# Shaping a nanobody against a DUF427 domain-containing protein

Our target is a DUF427 domain-containing protein: MKEFEAMTDRPIKRPGPDHPITIEPNPARILVTVAGRVVADTRAALTLREASYPPVQYIPRKDVDMSLLERTDQSTYCPYKGDCAYYSLPLGGDCCVNAVWTYEAPFAPVAAIENHLAFYPDRVEVAEEKAVR

We start from this nanobody, numbered sequentially along the chain: QVQLVETGGGLVQPGGSLRLSCTASGFTLSDYYTYWVRQAPGKGLEWLSGIYSKRGTKSYARSVKGRFTISRDNAKNTLYLQMNSLQPDDTAVYFCVKMTNIQPGDDSEEYWGQGTQVTVSS

Predicted structure:
């Protein structure tokens, strides 16, 4: 208990009733484009729902054209998910700086999003087409 | 001082309509991601719809698509939720939320209104 106060610069928290996180397959086609170019095209996205936040589509890295992405020095930390890294999409110019994020080593409760990327939907075009059948 | 004030809730019959308003002060609404969340009795929080700062892109939960419409009036610094075809399971407290970054992390903050009750009952 006393040691807790001395060591709190990177808290780790577990999802629970006060902060639920769920991850479910999304069979819909997710298509991401920037400046007319396809950046990602998948039917294997995972929908992450967290607390009251908007749902996020996590796209398998294998379904992303990584040649269009440039990793940046930006990083953030989520006490539920881990360290977050960022990519820019140079084709999109200034509005697409750090427009893509990923958790390269996600914490165990959200391990499913490893090797997935997510996109800011106000910086790129993200289209969801209903799954056939 | 950041404030969000929801109004427009009330009692309505099934099939009816309501328009919720969220007036923001202490910040410019169009500079941030802002969204509506509801909490039905005995249930968790459910994200409903949001509007993004840069392009004004709108998104909707599947549970409300086609029935609810989000909009904002930048001159009044007010976010709206038009709710049509209301059913009893839409009964909830509705909240307006400001979020600095839709990717939650150490640079992300959320600010909540106090909520407005919507009751759909025959």
């Amino acid at each position: 208990m006393k040691e807790f106060e001395a060591m709190t610069d990177r808290p780790i928290k577990r999802p629970g009733p006060d902060h639920p996180i769920t991850i479910e397959p999304n069979p819909a086609r997710i298509l991401v484009t920037v400046a007319g170019r396809v950046v990602a095209d998948t039917r294997a996205a995972l929908t992450l729902r967290e607390a009251s936040y908007p749902p996020v589509q996590y796209i398998p890295r294998k379904d992303v054209d990584m040649s269009l992405l440039e990793r940046t020095d930006q990083s953030t930390y989520c006490p539920y998910k881990g360290d977050c890294a960022y990519y820019s999409l140079p084709l999109g110019g200034d509005c697409c700086v750090n427009a893509v994020w990923t958790y390269e080593a996600p914490f165990a409760p959200v391990a499913a999003i490893e090797n997935h990327l997510a996109f800011y939907p106000d910086r790129v075009e993200v289209a969801e087409e209903k799954a056939v059948r | 001082q950041v404030q969000l004030v929801e109004t427009g809730g009330g009692l309505v019959q099934p099939g009816g309509s309501l328009r919720l308003s969220c007036t923001a002060s202490g910040f410019t609404l169009s500079d941030y991601y802002t969204y509506w969340v509801r909490q039905a009795p005995g249930k968790g929080l459910e994200w409903l719809s949001g509007i993004y700062s840069k392009r004004g892109t709108k998104s909707y939960a599947r549970s409300v698509k086609g029935r609810f419409t989000i909009s904002r009036d930048n001159a009044k610094n007010t976010l709206y939720l038009q709710m049509n075809s209301l059913q009893p399971d839409d009964t909830a407290v509705y909240f307006c939320v400001k979020m600095t970054n839709i990717q939650p992390g150490d640079d992300s903050e959320e600010y909540w209104g106090q909520g407005t009750q919507v009751t759909v009952s025959s």

None of these binders has been made or tested; the structures and the effects on binding are all predictions.

## CDR2 and CDR3 around the target's 120–123 loop

Let's begin in CDR2, with Y52L, S53R and R55F. Predicted binding is reduced. The binder's Tyr52 rests against target Pro121 and Asp122, whereas leucine reaches only the proline. Phe55 lies against target Val124 and Glu125, but cannot keep the salt bridge that Arg55 makes with that glutamate. The new Arg53 does pair with target Asp122, though it also brings its positive charge near target Arg123. The losses may outweigh that gain, and we keep the starting design as the parent sequence.

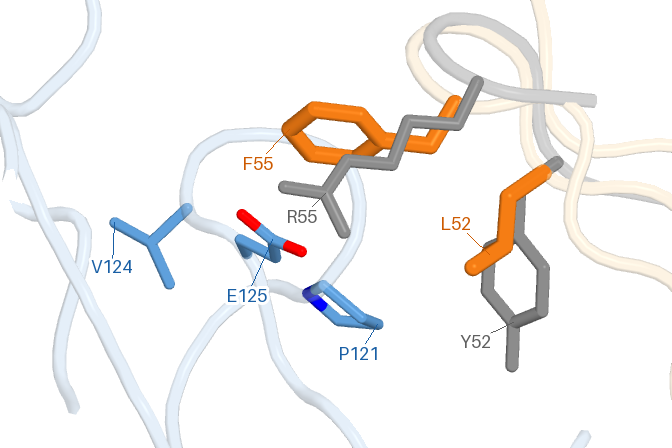
R55F and Y52L near target Pro121, Val124 and Glu125, with the old binder laid onto the new pose, old side chains in gray, new ones in orange and target residues in blue. The close-ups each come from a single predicted structure, whose polar contacts are dashed; only those that persist from model to model count as bonds in the text.

Next we combine R55Q in CDR2 with N101V and E110Y in CDR3. Predicted binding is much weaker, and the variant cannot be placed reliably on the target. In the parent, Arg55 pairs with target Glu125, while Asn101 and Glu110 hydrogen-bond to target Tyr120 and Tyr53, respectively. Glutamine has no charge and valine no polar side chain, so lost polar contacts are a plausible cause.

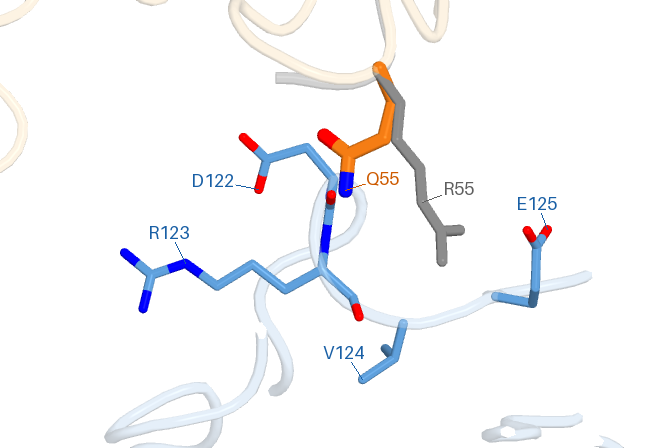
R55Q beside target Asp122, Arg123, Val124 and Glu125, with the variant laid onto the parent's pose.

Now take Y35V in CDR1, with Q103Y and P104V in CDR3. The modelled interface deteriorates sharply, leaving no trustworthy bound structure. The parent's Tyr35 only grazes the target, but its Gln103 sits against target Trp101 and Tyr120 and hydrogen-bonds to target Tyr103, and its Pro104 leans on target Tyr53. A bulky ring and a missing proline could reshape CDR3, though we cannot separate the three mutations.

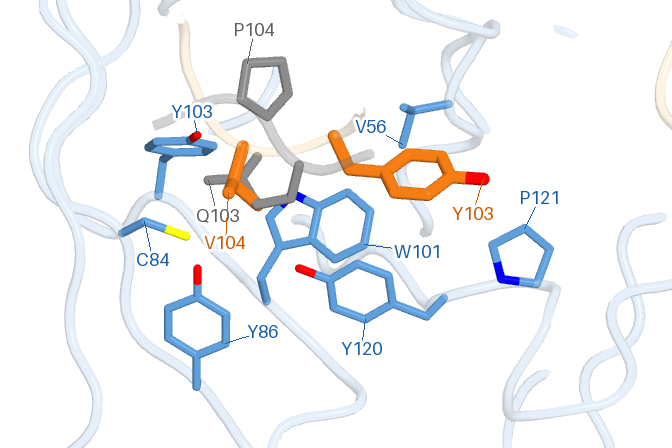
Q103Y and P104V, with target Tyr86, Trp101, Tyr103 and Tyr120.

With Y33K in CDR1 and Y52Q and R55K in CDR2, predicted binding is greatly reduced, and again no dependable complex emerges. The parent's Tyr33 lies on target Pro54, as its Tyr52 does on target Pro121. Aromatic rings make good partners for proline, and flexible polar chains probably replace them poorly.

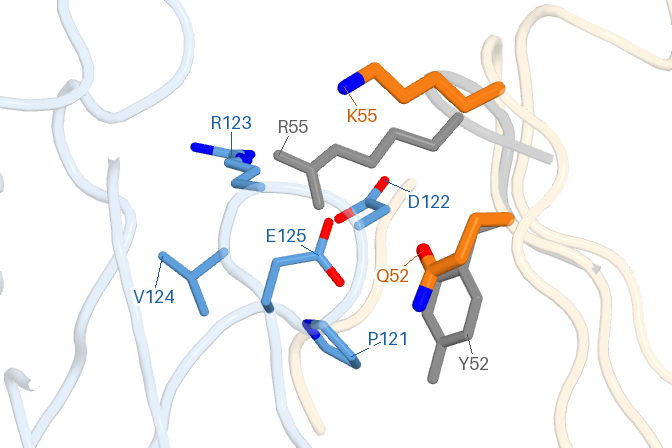
R55K and Y52Q along target Pro121 to Glu125, with the variant superimposed on the parent's pose.

Our next variant joins Y52L and K54E in CDR2 to P104I in CDR3. Predicted binding is far weaker, and the binder's placement is uncertain. The parent's Lys54 only brushes target Cys95 and Asp122, but a glutamate there might repel that aspartate. The binder also gives up the rings of Tyr52 and Pro104, so there are several possible causes.

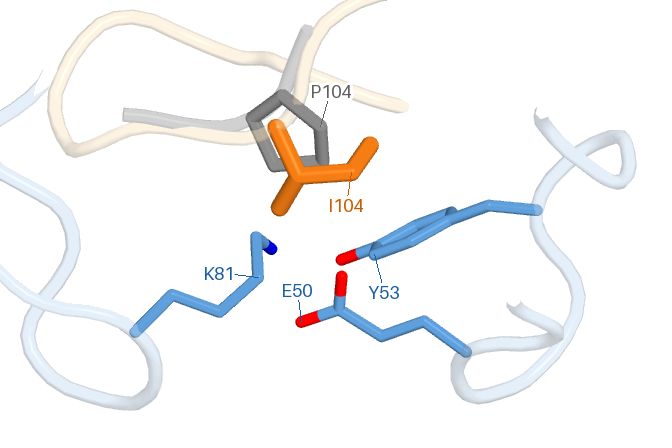
P104I near target Glu50, Tyr53 and Lys81.

## CDR3 against the target's aromatic patch

Consider D31N in CDR1, together with N101D and D106E in CDR3. Predicted binding is improved. Binder position 31 has no lasting contact either way. Asp101 keeps the hydrogen bond to target Tyr120, and a carboxylate may accept that bond more strongly than an amide does. Glu106 retains the backbone-to-backbone hydrogen bond with target Tyr77, while trading contact with target Thr76 for Pro11. Elsewhere, binder Thr57 meets target Asp122, and binder Leu45 leaves target Ser52. No single mutation can claim the gain, and all three enter the parent sequence.

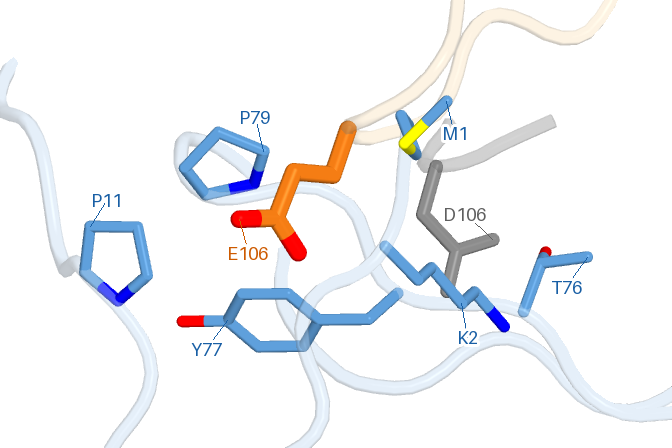
D106E with target Pro11, Thr76, Tyr77 and Pro79.

From this parent we make Y52N, D101N and Q103H, and the modelled interface deteriorates markedly. Binder Asn52 exchanges packing on target Pro121 for a hydrogen bond to its backbone, and Asn101 lets go of target Tyr120. The parent's Gln103 touches target Cys84, Trp101 and Tyr120 and hydrogen-bonds to target Tyr86 and Tyr103; histidine here keeps only the Tyr120 contact. In this combination, CDR3 appears to lose much of its hold on the aromatic patch.

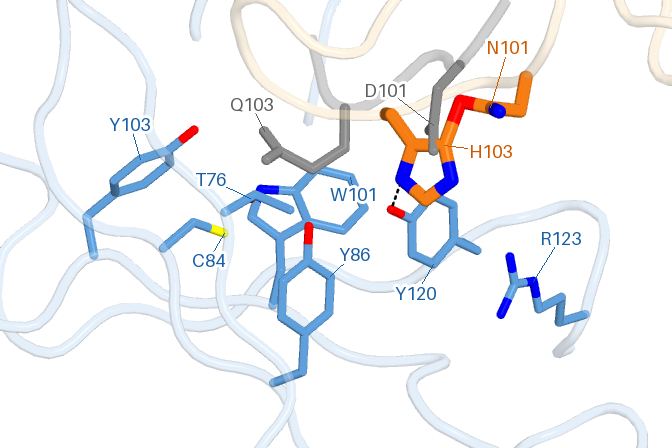
Q103H and D101N among target Cys84, Tyr86, Trp101, Tyr103 and Tyr120.

What about Y52I, D101N and G105D? Predicted binding is weaker. Binder Ile52 still touches target Pro121 and Asp122, and Asp105 reaches target Thr76. But Asn101 again loses target Tyr120, and the hydrogen bond from binder Tyr35 to target Ser52 disappears. That hints that aspartate anchors position 101 better in this parent, although the reversal is never made alone.

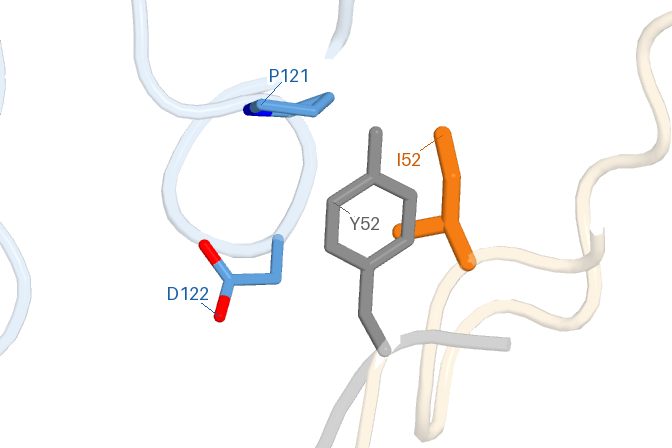
Y52I against target Pro121 and Asp122.

Here is a single mutation in CDR3, Q103I. It reduces predicted binding. Isoleucine nestles against target Tyr86, Trp101 and Tyr120, but cannot make glutamine's hydrogen bonds to target Tyr86 and Tyr103. The likely lesson is that a site lined with tyrosines needs polar partners for its hydroxyls as well as cover for its rings.

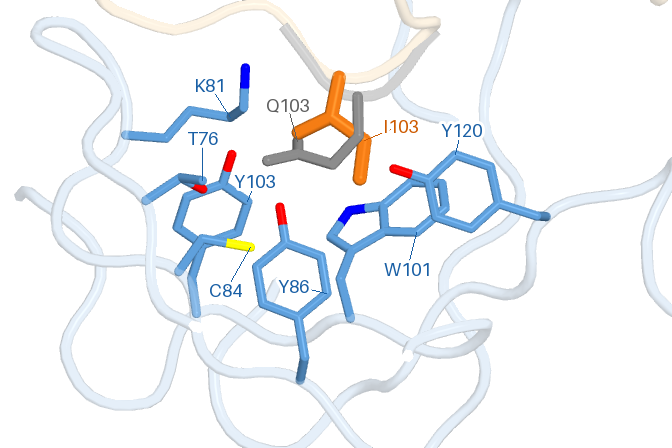
Q103I surrounded by target Tyr86, Trp101, Tyr103 and Tyr120.

Now we take G105D by itself, and predicted binding is stronger. The binder's glycine only skims target Tyr77, Cys78 and Pro79, while aspartate supplies a side chain that rests on target Thr76. Binder Glu106 also gains contact with target Pro79. The added packing, or a less flexible loop, may compensate for the hydrogen bonds lost from binder Arg55 to the target's Asp122 backbone and from binder Gln103 to target Tyr86. G105D joins the parent sequence, and we can infer that its earlier companions, Y52I and D101N, masked its benefit.

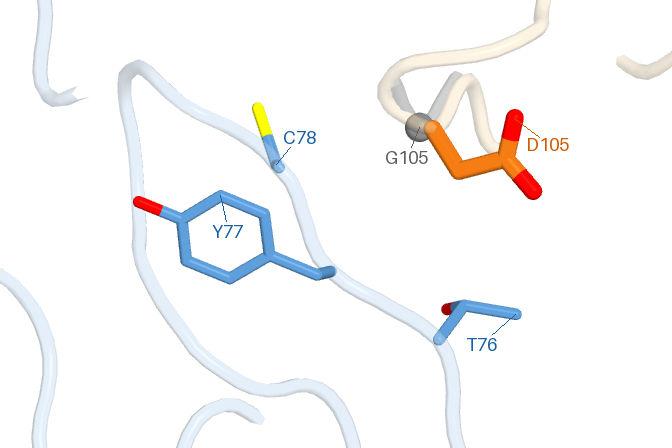
G105D beside target Thr76, Tyr77 and Cys78.

Staying in CDR3, we make M99I, Q103H and S108F. The modelled interface improves. Ile99 keeps methionine's contact with target Tyr53, and Phe108 adds a ring against that same tyrosine, where serine has no consistent contact. His103 lies against target Cys84 and Trp101 and hydrogen-bonds to target Tyr86, Tyr103 and Tyr120. Farther away, binder Tyr35 gains a hydrogen bond to the backbone of target Ser52, and binder Ser53 gains one to target Asp122.

Recall how little this histidine touches when it accompanies Y52N and D101N. Its fit seems to depend on the rest of the binder, and we cannot credit it alone. We carry all three mutations forward.

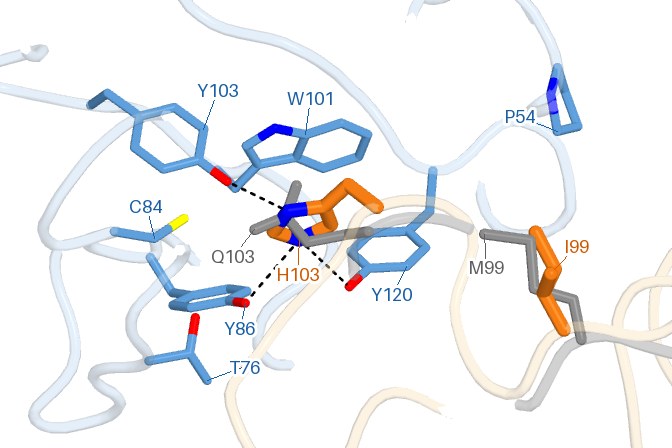
Q103H and M99I with target Pro54, Cys84, Tyr86, Trp101, Tyr103 and Tyr120.

## Target Asp122 and Thr76

Back in CDR2, S53N leaves predicted binding essentially unchanged. Serine and asparagine both touch target Asp122 and hydrogen-bond to it, so either small polar side chain seems adequate. The parent sequence keeps its serine.

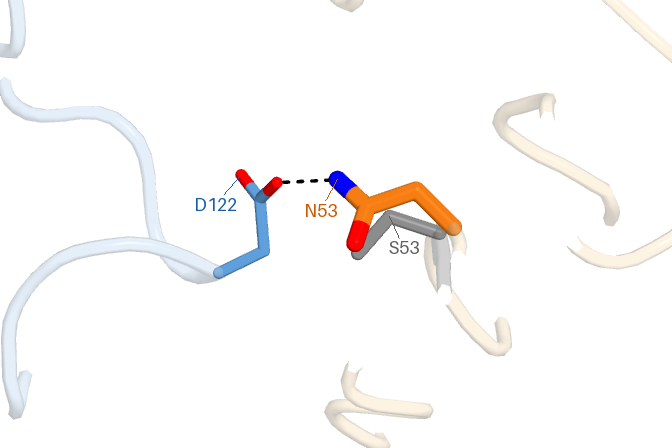
S53N next to target Asp122.

In CDR3 we turn to D105Y, and predicted binding is reduced. Tyrosine rests on target Thr76 just as aspartate does, while binder His103 loses contact with target Cys84. The larger ring may disturb the loop, but the contacts explain this result only weakly.

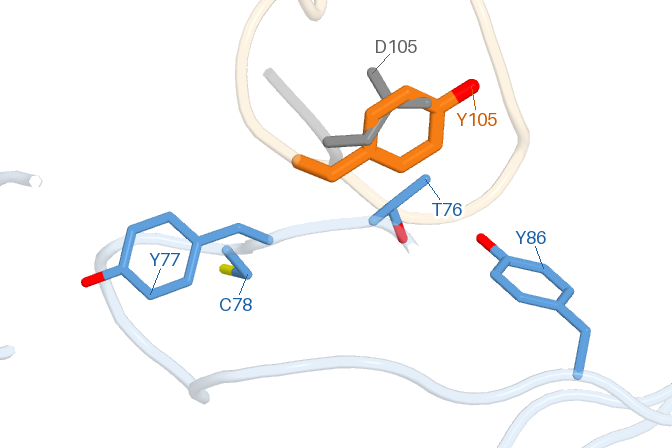
D105Y near target Thr76, Tyr77, Cys78 and Tyr86.

## CDR3 at target Tyr53 and Tyr120

Take I102P, H103Q and E110K together. Predicted binding is much weaker. The binder's Ile102 spans target Pro54, Trp101, Tyr120 and Pro121, and proline retains only Tyr120. Gln103 keeps the hydrogen bond to target Tyr103 but lacks those to Tyr86 and Tyr120. Lys110 still touches target Tyr53, without glutamate's hydrogen bond. All three positions give something up, and each may contribute.

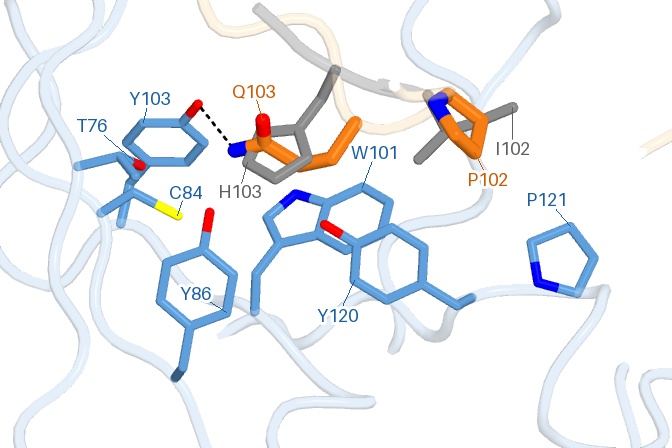
H103Q and I102P with target Tyr86, Trp101, Tyr103, Tyr120 and Pro121.

With I99V, D101W and D105I, the modelled interface deteriorates severely, and no credible bound arrangement is found. Valine shortens the side chain facing target Tyr53, and isoleucine replaces the aspartate at target Thr76. Tryptophan puts a large ring where the binder's small Asp101 hydrogen-bonds to target Tyr120. Crowding there is a reasonable guess, but we have no reliable structure to confirm it.

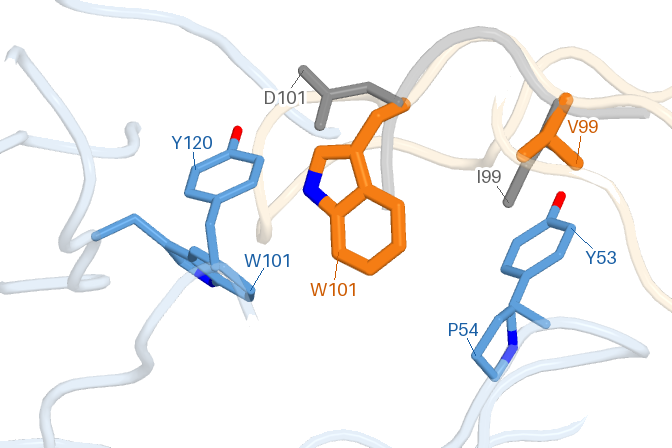
D101W and I99V near target Tyr53, Pro54, Trp101 and Tyr120, with the variant placed in the parent's pose.

## The whole interface

Our best design carries D31N, M99I, N101D, Q103H, G105D, D106E and S108F. Its predicted binding is far stronger than the starting design's, and its interface is modelled with confidence.

Here is its sequence: QVQLVETGGGLVQPGGSLRLSCTASGFTLSNYYTYWVRQAPGKGLEWLSGIYSKRGTKSYARSVKGRFTISRDNAKNTLYLQMNSLQPDDTAVYFCVKITDIHPDEDFEEYWGQGTQVTVSS

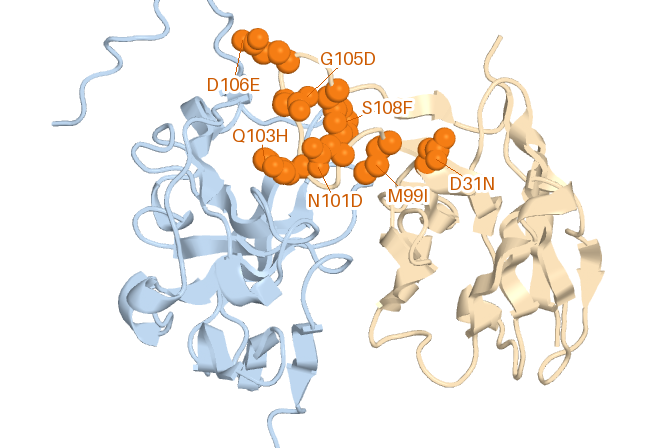
The final complex, with the target in pale blue, the binder in pale orange and the side chains that differ from the start as orange spheres.

So what does this target want? In CDR3, the predictions favor hydrogen-bonding residues interleaved with hydrophobic ones. The binder's Asp101 and His103 engage the target's tyrosines, with Ile102 packing broadly between them. Binder Ile99, Pro104 and Phe108 gather around target Tyr53, and Glu110 hydrogen-bonds to it. At position 105, aspartate is favored over both glycine and tyrosine, and the backbone of position 106 pairs with target Tyr77.

Outside CDR3, the favored design keeps the aromatic Tyr52 against target Pro54 and Pro121, and a small polar residue at position 53 facing target Asp122, which binder Tyr33, Arg55 and Thr57 also contact. The binder's Tyr35 and framework residues Val37, Leu45, Trp47 and Trp112 cradle the target loop from Ser52 to Pro55.

The predictions argue against isoleucine at binder position 103, where hydrogen bonds seem to matter, and against a bulky tyrosine at 105. More tentatively, since these mutations come only in combinations, they discourage replacing the binder's Tyr52, Arg55, Asp101, Ile102, Pro104 or Glu110.